# Nanobody substitutions against a DUF1805 domain-containing protein

The target was a DUF1805 domain-containing protein.

Target sequence: MQHLTIPLEKRMADGYSIPVGGVHLIFVTAGDGLIGCGAFDIAALEKFGVPAAKMQAMTGPAITSIEEILYAEVKEANTHAVGKGIVKGMIGKEALELL

Starting nanobody, numbered sequentially like the target: QVQLVESGGGVVQPGRSLRLSCAASGFTSDLYLMGWYRQAPGKQRELVASIYGFLGTTNYADSVKGRFTISRDNSKNTMYLQMNSLKPEDTAVYYCAKQIYRRRDRRTYWGQGTQVTVSS

Folding the sequences together gives this model.
Amino acid sequence: MQHLTIPLEKRMADGYSIPVGGVHLIFVTAGDGLIGCGAFDIAALEKFGVPAAKMQAMTGPAITSIEEILYAEVKEANTHAVGKGIVKGMIGKEALELL
Amino acid sequence: QVQLVESGGGVVQPGRSLRLSCAASGFTSDLYLMGWYRQAPGKQRELVASIYGFLGTTNYADSVKGRFTISRDNSKNTMYLQMNSLKPEDTAVYYCAKQIYRRRDRRTYWGQGTQVTVSS
Repeated sequence: MQHLTIPLEKRMADGYSIPVGGVHLIFVTAGDGLIGCGAFDIAALEKFGVPAAKMQAMTGPAITSIEEILYAEVKEANTHAVGKGIVKGMIGKEALELL
Repeated sequence: QVQLVESGGGVVQPGRSLRLSCAASGFTSDLYLMGWYRQAPGKQRELVASIYGFLGTTNYADSVKGRFTISRDNSKNTMYLQMNSLKPEDTAVYYCAKQIYRRRDRRTYWGQGTQVTVSS
């Protein structure tokens, strides 16, 4: 498991890379929410009141590093994330700043 | 005026080292990815190594892992590629690139290229 502290403008965020069966679950938490790779079920997180966005891999089938997710685009955002101003196409670092 | 200028190419024998430099000017502080690409005659341009500007994560092509090291000197706005244990298959024109990441604006800027030739 890899963990990085990520300096945002207003707070520190926490990035994680967790190995699962030959792939990595990659996500960054900030405020009460997160942005995550394509494996995250953001509809389930919506039911728990968690603002969440799913990120599009930059160049391949999967996001491969914690830092890459900051450069990736929002593919989908749940209702709570949308309420924070997060929209499809937004850069990951910008989305984190809104959480 | 945005500009990337490569230097440090040349002709060397197999097993020797070269260090490429890429001086960047005219860029504002943005979320960016910098990298070295190479193109051999008759081949497509390929990524050699890259470095993210925010946290400094690096990536390498499998063919250069353990031999090449990408790095940056932020005080000089310069990126480097240290190329050790050079092989004839490393012969190519090497290009510096900088990719900017903004919502609605993703641009890649390229340098002019510098020739690296590895031969006996």

All structures and binding effects described here were computed rather than measured.

## CDR2 and its neighbours around target E67 and Y71

The first trial made Y52V in CDR2 of the starting nanobody, the initial template. The tyrosine had rested against target M58, E67, E68 and Y71. Compared with the template, Y52V produced far looser predicted binding. The variant could not be placed reliably on the target, perhaps because valine was too short to span the surface the ring had covered.

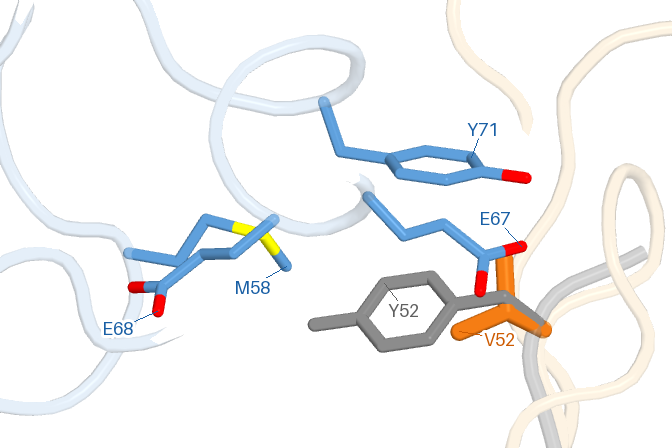
Y52V, with the old side chain in gray, the new one in orange, and target M58, E67, E68 and Y71 in blue. Only one of the repeated predictions is pictured each time, with dashes for its possible hydrogen bonds; a bond that most other predictions lack is treated as absent in the text.

Y101P replaced a CDR3 tyrosine that lay against target M58 and Y71. Per the model, it probably did not alter affinity, and the template stayed. Proline touched target Y71 and I91, while binder R103 reached target G89, which may have offset the missing ring.

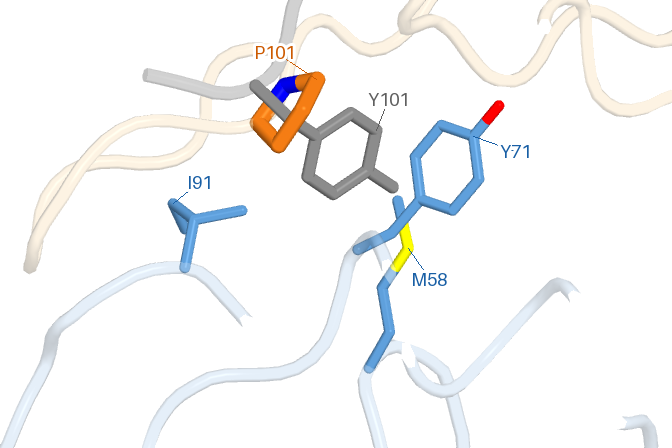
Y101P beside target M58, Y71 and I91.

Y32L changed a CDR1 residue whose backbone hydrogen-bonded to target Y71. The variant was expected to keep about the template's affinity and was not adopted. Leucine made the same bond, which suggested that the ring contributed little.

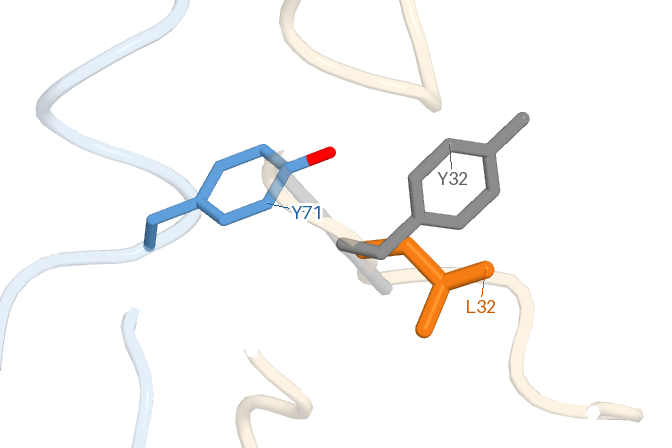
Y32L next to target Y71.

G56V added a side chain in CDR2, where glycine's backbone bonded to target E67. The prediction classed it as affinity-reducing. That bond survived and binder F54 reached target I6, but binder Y52 lost target E68. A branched residue may have strained a loop shape that glycine adopted easily.

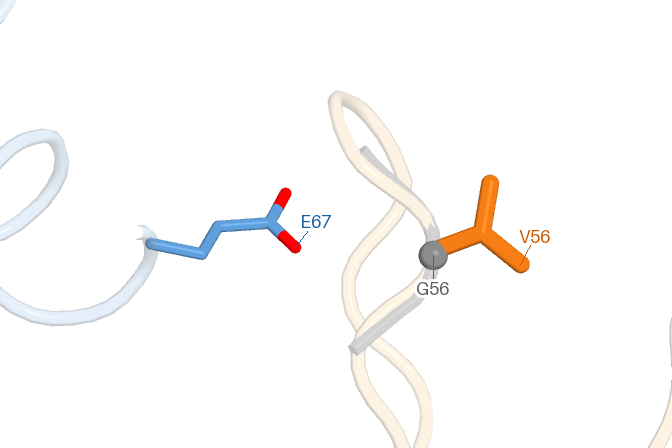
G56V next to target E67.

## CDR3 and the target stretch from V87 to E94

R103Y replaced a CDR3 arginine that only grazed target I91 and E94. Its modelled effect was to strengthen binding, and the variant became the template. Tyrosine lay across target V87, G89 and M90 and made a backbone hydrogen bond to E94. Binder F54 also gained target I6, while binder Y101 lost target M58. A flat ring probably suited this largely nonpolar patch better than a flexible, charged chain.

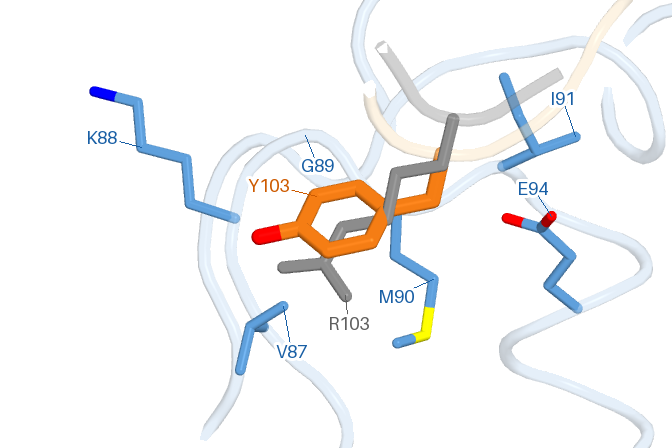
R103Y with target V87, K88, G89, M90, I91 and E94.

## The residues surrounding target Y71

L31I+L33M altered CDR1, where L31 leaned on target Y71 and K93 and L33 only brushed Y71. Relative to the template, the pair produced looser computed binding. I31 kept its partners and added target I91, M33 stayed marginal, and binder Y101 regained target M58. These contacts did not explain the drop, and neither substitution was tested alone.

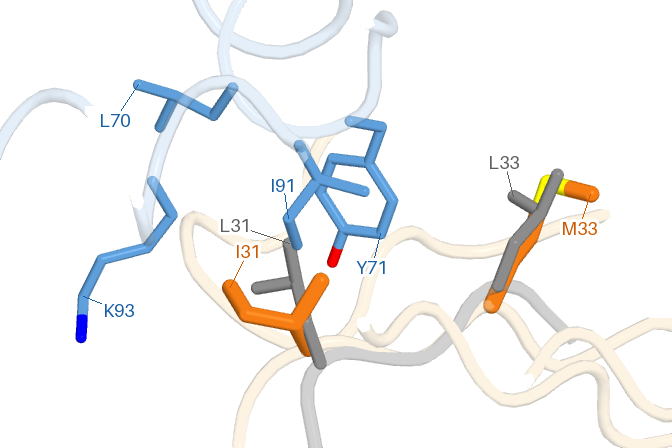
L31I+L33M with target L70, Y71, I91 and K93.

G53S changed a CDR2 glycine that bonded to target Y71 through its backbone. The model suggested essentially unchanged affinity, so glycine stayed. Serine kept that bond and added a side-chain hydrogen bond to Y71, whose benefit may have been cancelled by the cost of taking a hydroxyl out of water.

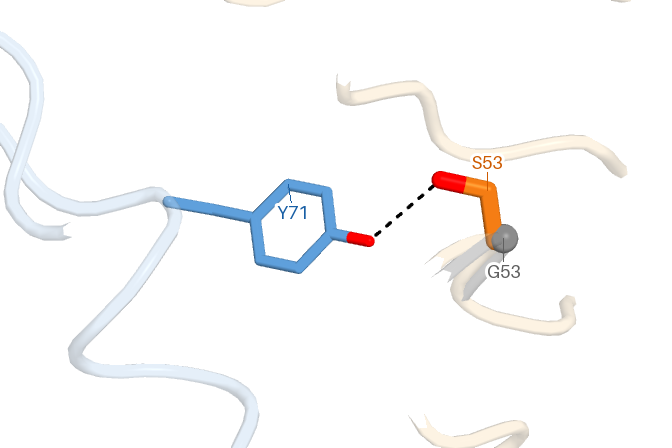
G53S beside target Y71.

G53R+Y103A replaced both that glycine and the tyrosine covering target V87, G89 and M90. The variant was predicted to lose affinity. R53 kept the backbone bond to target Y71, but A103 only skimmed the target and no longer bonded to E94. Binder L31 gained target I91, and binder Y101 traded I91 for M58. Losing the ring was a plausible cause, although the arginine could also have contributed.

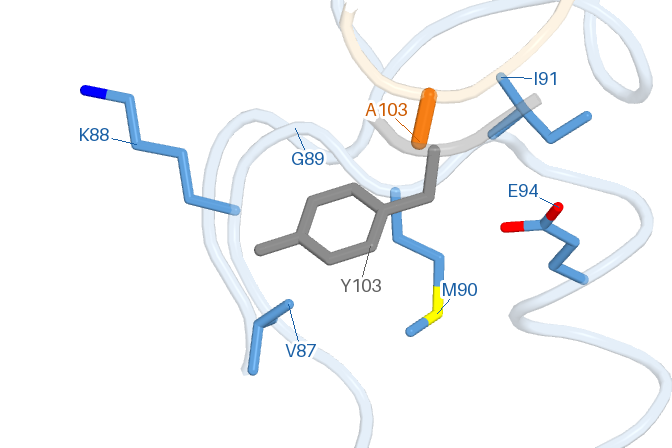
Y103A with target V87, G89, M90 and E94.

Y101L removed a ring that, in this template, sat against target Y71 and I91. It was computed to be strongly affinity-reducing. Leucine held only Y71, whereas tyrosine and the tolerated proline had each also reached M58 or I91. Bridging from Y71 to a nearby nonpolar residue may therefore have mattered more than aromaticity, though proline was tested on an earlier template.

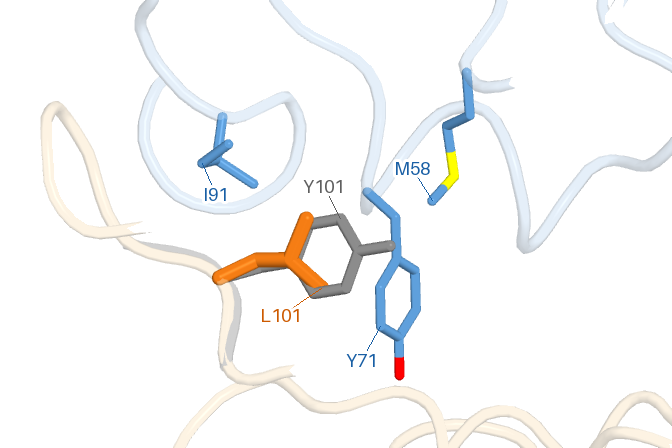
Y101L among target M58, Y71 and I91.

Y32V revisited the CDR1 tyrosine whose main chain bonded to target Y71. Its predicted effect was to leave binding about as it was, and it was not carried forward. Valine preserved the bond just as leucine had, again suggesting a tolerant position.

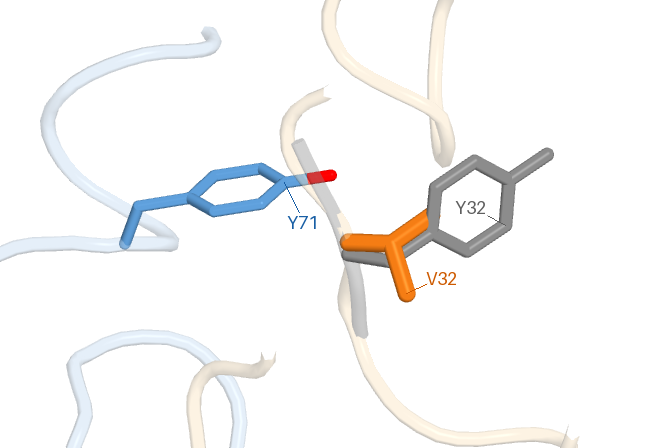
Y32V beside target Y71.

## Along the CDR2 and CDR3 loops

L55N replaced a CDR2 leucine that pressed against target E67 and bonded to it through the backbone. Against the template, it produced far looser modelled binding. Asparagine kept both interactions, and binder Y52 and Y101 picked up target M58, so the contacts did not account for the loss. With target L4, I6 and L70 nearby, the site may have been too nonpolar for an amide.

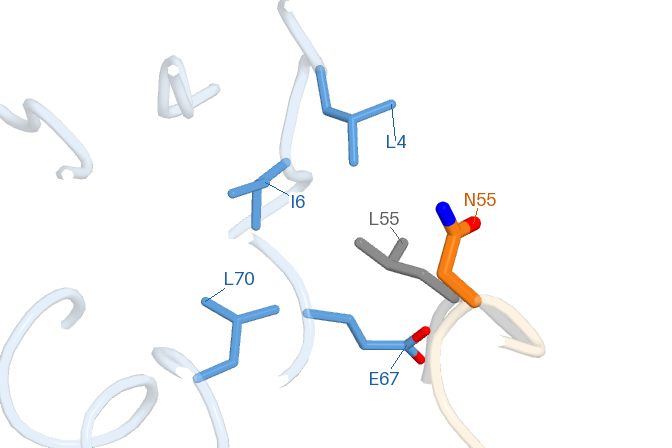
L55N with target L4, I6, E67 and L70.

I100V shortened a CDR3 residue that had no lasting contact with the target. According to the model, it probably lowered affinity. Valine also stayed off the target, but binder F54 lost target I6, binder Y101 lost target I91, and binder Y103 lost its bond to target E94. Isoleucine likely helped hold the contacting loops in position.

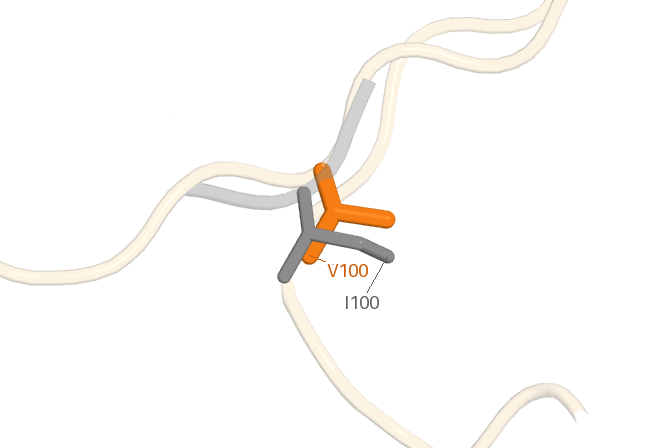
I100V, with no target residue close enough to be drawn.

R102I changed a CDR3 arginine in only glancing contact with target I91 and E94. The variant was expected to lose affinity. Isoleucine made no persistent contact, binder Y103 slipped off target V87 and G89, and binder F54 lost target I6. The arginine may have favored a loop shape that presented the neighbouring ring well.

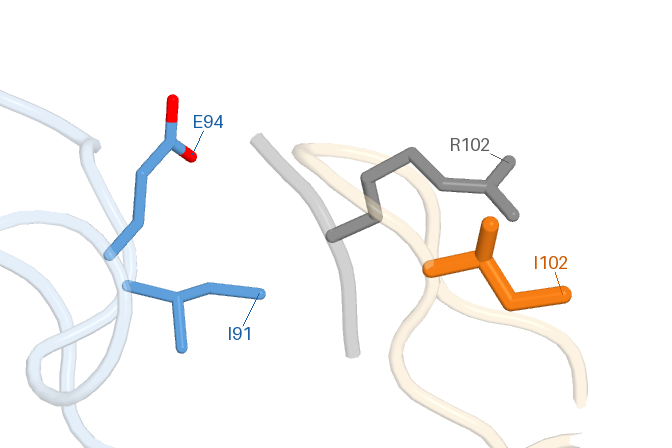
R102I near target I91 and E94.

Y32N+L55G changed the tyrosine backbone-bonded to target Y71 and the leucine lying against target E67. The prediction marked the pair as strongly affinity-reducing. Both positions kept their backbone bonds and binder Y101 gained target M58, but glycine lost the packing against E67. Earlier trials made position 55 the likelier cause, although this one did not separate the two.

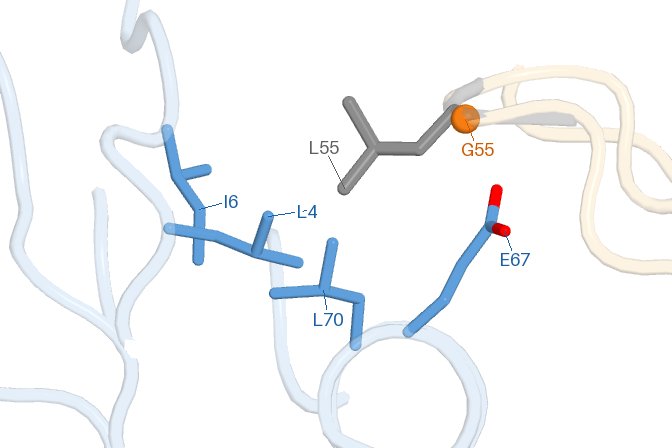
L55G with target L4, I6, E67 and L70.

F54K replaced a CDR2 phenylalanine nestled among target I6, P7, L70, Y71 and K93, with backbone bonds to E67 and Y71. Its computed effect was to weaken binding. Lysine kept those bonds, still touched L70, Y71 and K93, and hydrogen-bonded to the P7 backbone. However, it gave up the packing against I6 and P7 and brought a positive charge close to K93, which probably outweighed the new bond.

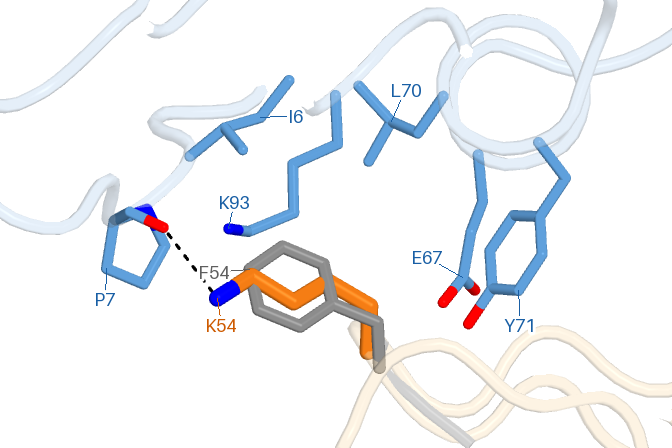
F54K among target I6, P7, E67, L70, Y71 and K93.

L33M+Y103W changed the leucine at the fringe of target Y71 and the tyrosine on target V87, G89 and M90. Compared with the template, it produced looser predicted binding. M33 remained peripheral. Tryptophan covered the same patch without the backbone bond to target E94, and binder Y101 lost target I91. The larger ring may have displaced CDR3, but L33M appeared in both this and an earlier unfavorable pair and could not be excluded.

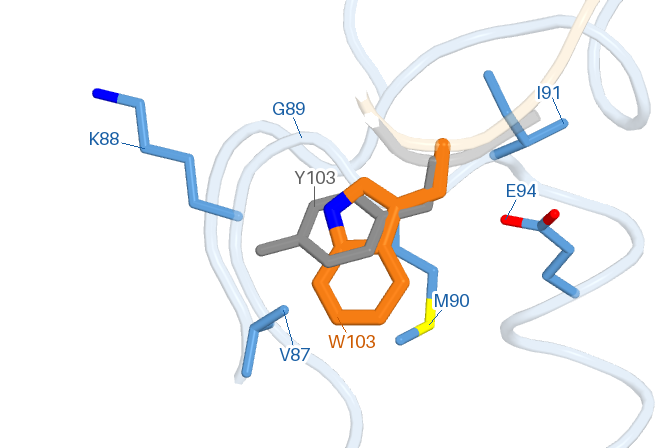
Y103W with target V87, G89, M90, I91 and E94.

## CDR2 hydrogen bonds to target Y71 and E67

G53N returned to the glycine whose backbone bonded to target Y71. Per the model, it probably boosted affinity, and this variant became the template. Asparagine added a side-chain hydrogen bond to Y71, while binder Y32 lost its own bond to that residue and binder F54 lost target I6. Serine had also bonded to Y71 without benefit, so the amide's reach or geometry may have made the difference.

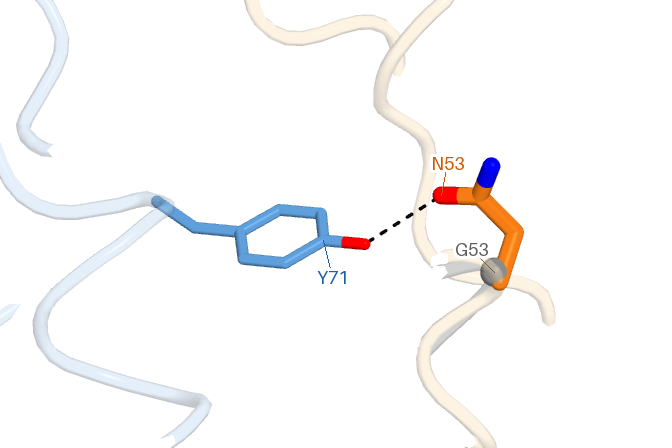
G53N beside target Y71.

N53Y+L55N replaced the asparagine bonded to target Y71 and the leucine resting on target E67. The variant was predicted to lose a great deal of affinity. Y53 kept only the backbone bond, and N55 held E67 while reaching target L4. Binder F54 regained target I6 but came away from Y71 and K93, and added CDR1 contacts with target L70 and Y71 evidently did not compensate. L55N alone had already been very costly, so the tyrosine's share was unclear.

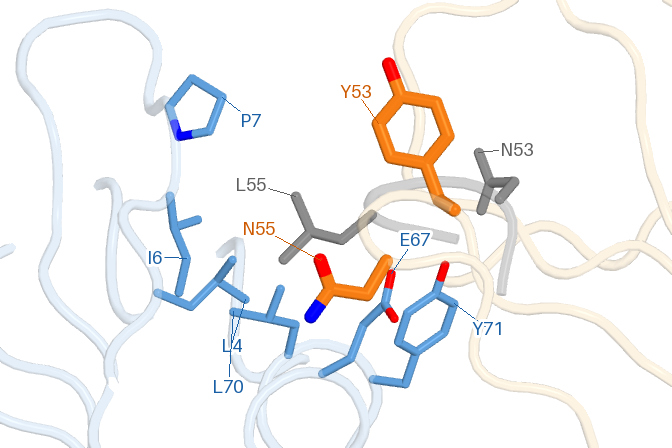
N53Y+L55N with target L4, I6, P7, E67, L70 and Y71.

D30G+T57G removed a CDR1 aspartate with no stable target contact and a CDR2 threonine that touched target E67 and bonded to it through both backbone and side chain. The pair was computed to be affinity-enhancing and became the template. G30 stayed off the target, and G57 kept only the backbone bond. Binder F54 regained target I6 but lost its backbone bond to E67. The contacts offered no clear explanation. Either glycine may have let its loop settle more comfortably, but neither was tested alone.

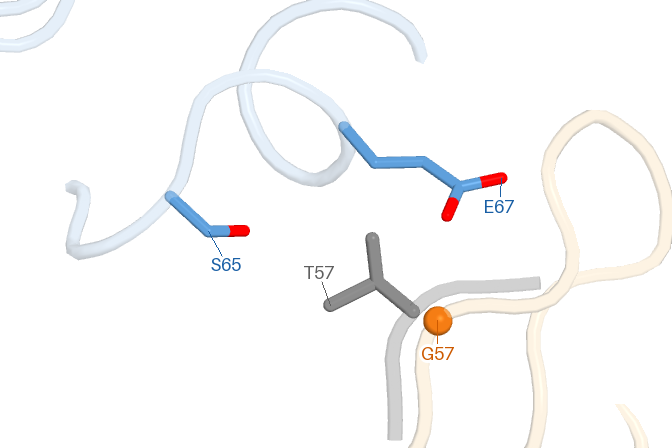
T57G near target S65 and E67.

## The interface as a whole

The best design of the series carried D30G+G53N+T57G+R103Y. It was predicted to bind far better than the start, with a confidently modelled interface.

Final sequence: QVQLVESGGGVVQPGRSLRLSCAASGFTSGLYLMGWYRQAPGKQRELVASIYNFLGGTNYADSVKGRFTISRDNSKNTMYLQMNSLKPEDTAVYYCAKQIYRYRDRRTYWGQGTQVTVSS

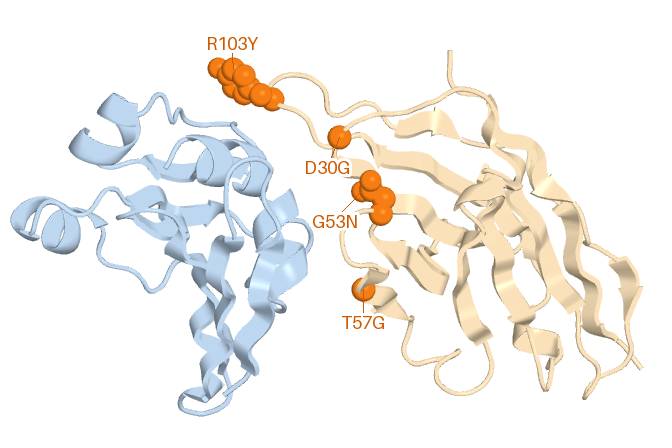
The final complex, with the target in pale blue, the binder in pale orange and side chains that differ from the start as orange spheres.

The predictions favored a binder that surrounded target Y71 and presented the backbone of CDR2 positions 55 to 57 to target E67. Within CDR2, they favored aromatic rings at 52 and 54, a hydrogen-bonding asparagine at 53, a nonpolar leucine at 55 and glycine at 56. Glycines at 30 and 57 were supported only as a pair.

In CDR3, they favored a residue at 101 that bridged target Y71 and nearby nonpolar side chains, and tyrosine at 103 over target V87, G89 and M90, with binder I100 and R102 retained as likely supports. Binder L31 lay against target Y71 and K93, and binder R106 formed a salt bridge with target E73, although no trial isolated either contribution. Binder position 32 tolerated leucine or valine.

The changes to avoid, according to the predictions, were a small side chain at 52, a positive charge at 54 beside target K93, a polar replacement at 55, branching at 56 and leucine at 101. Extra contacts alone did not reliably mean tighter predicted binding.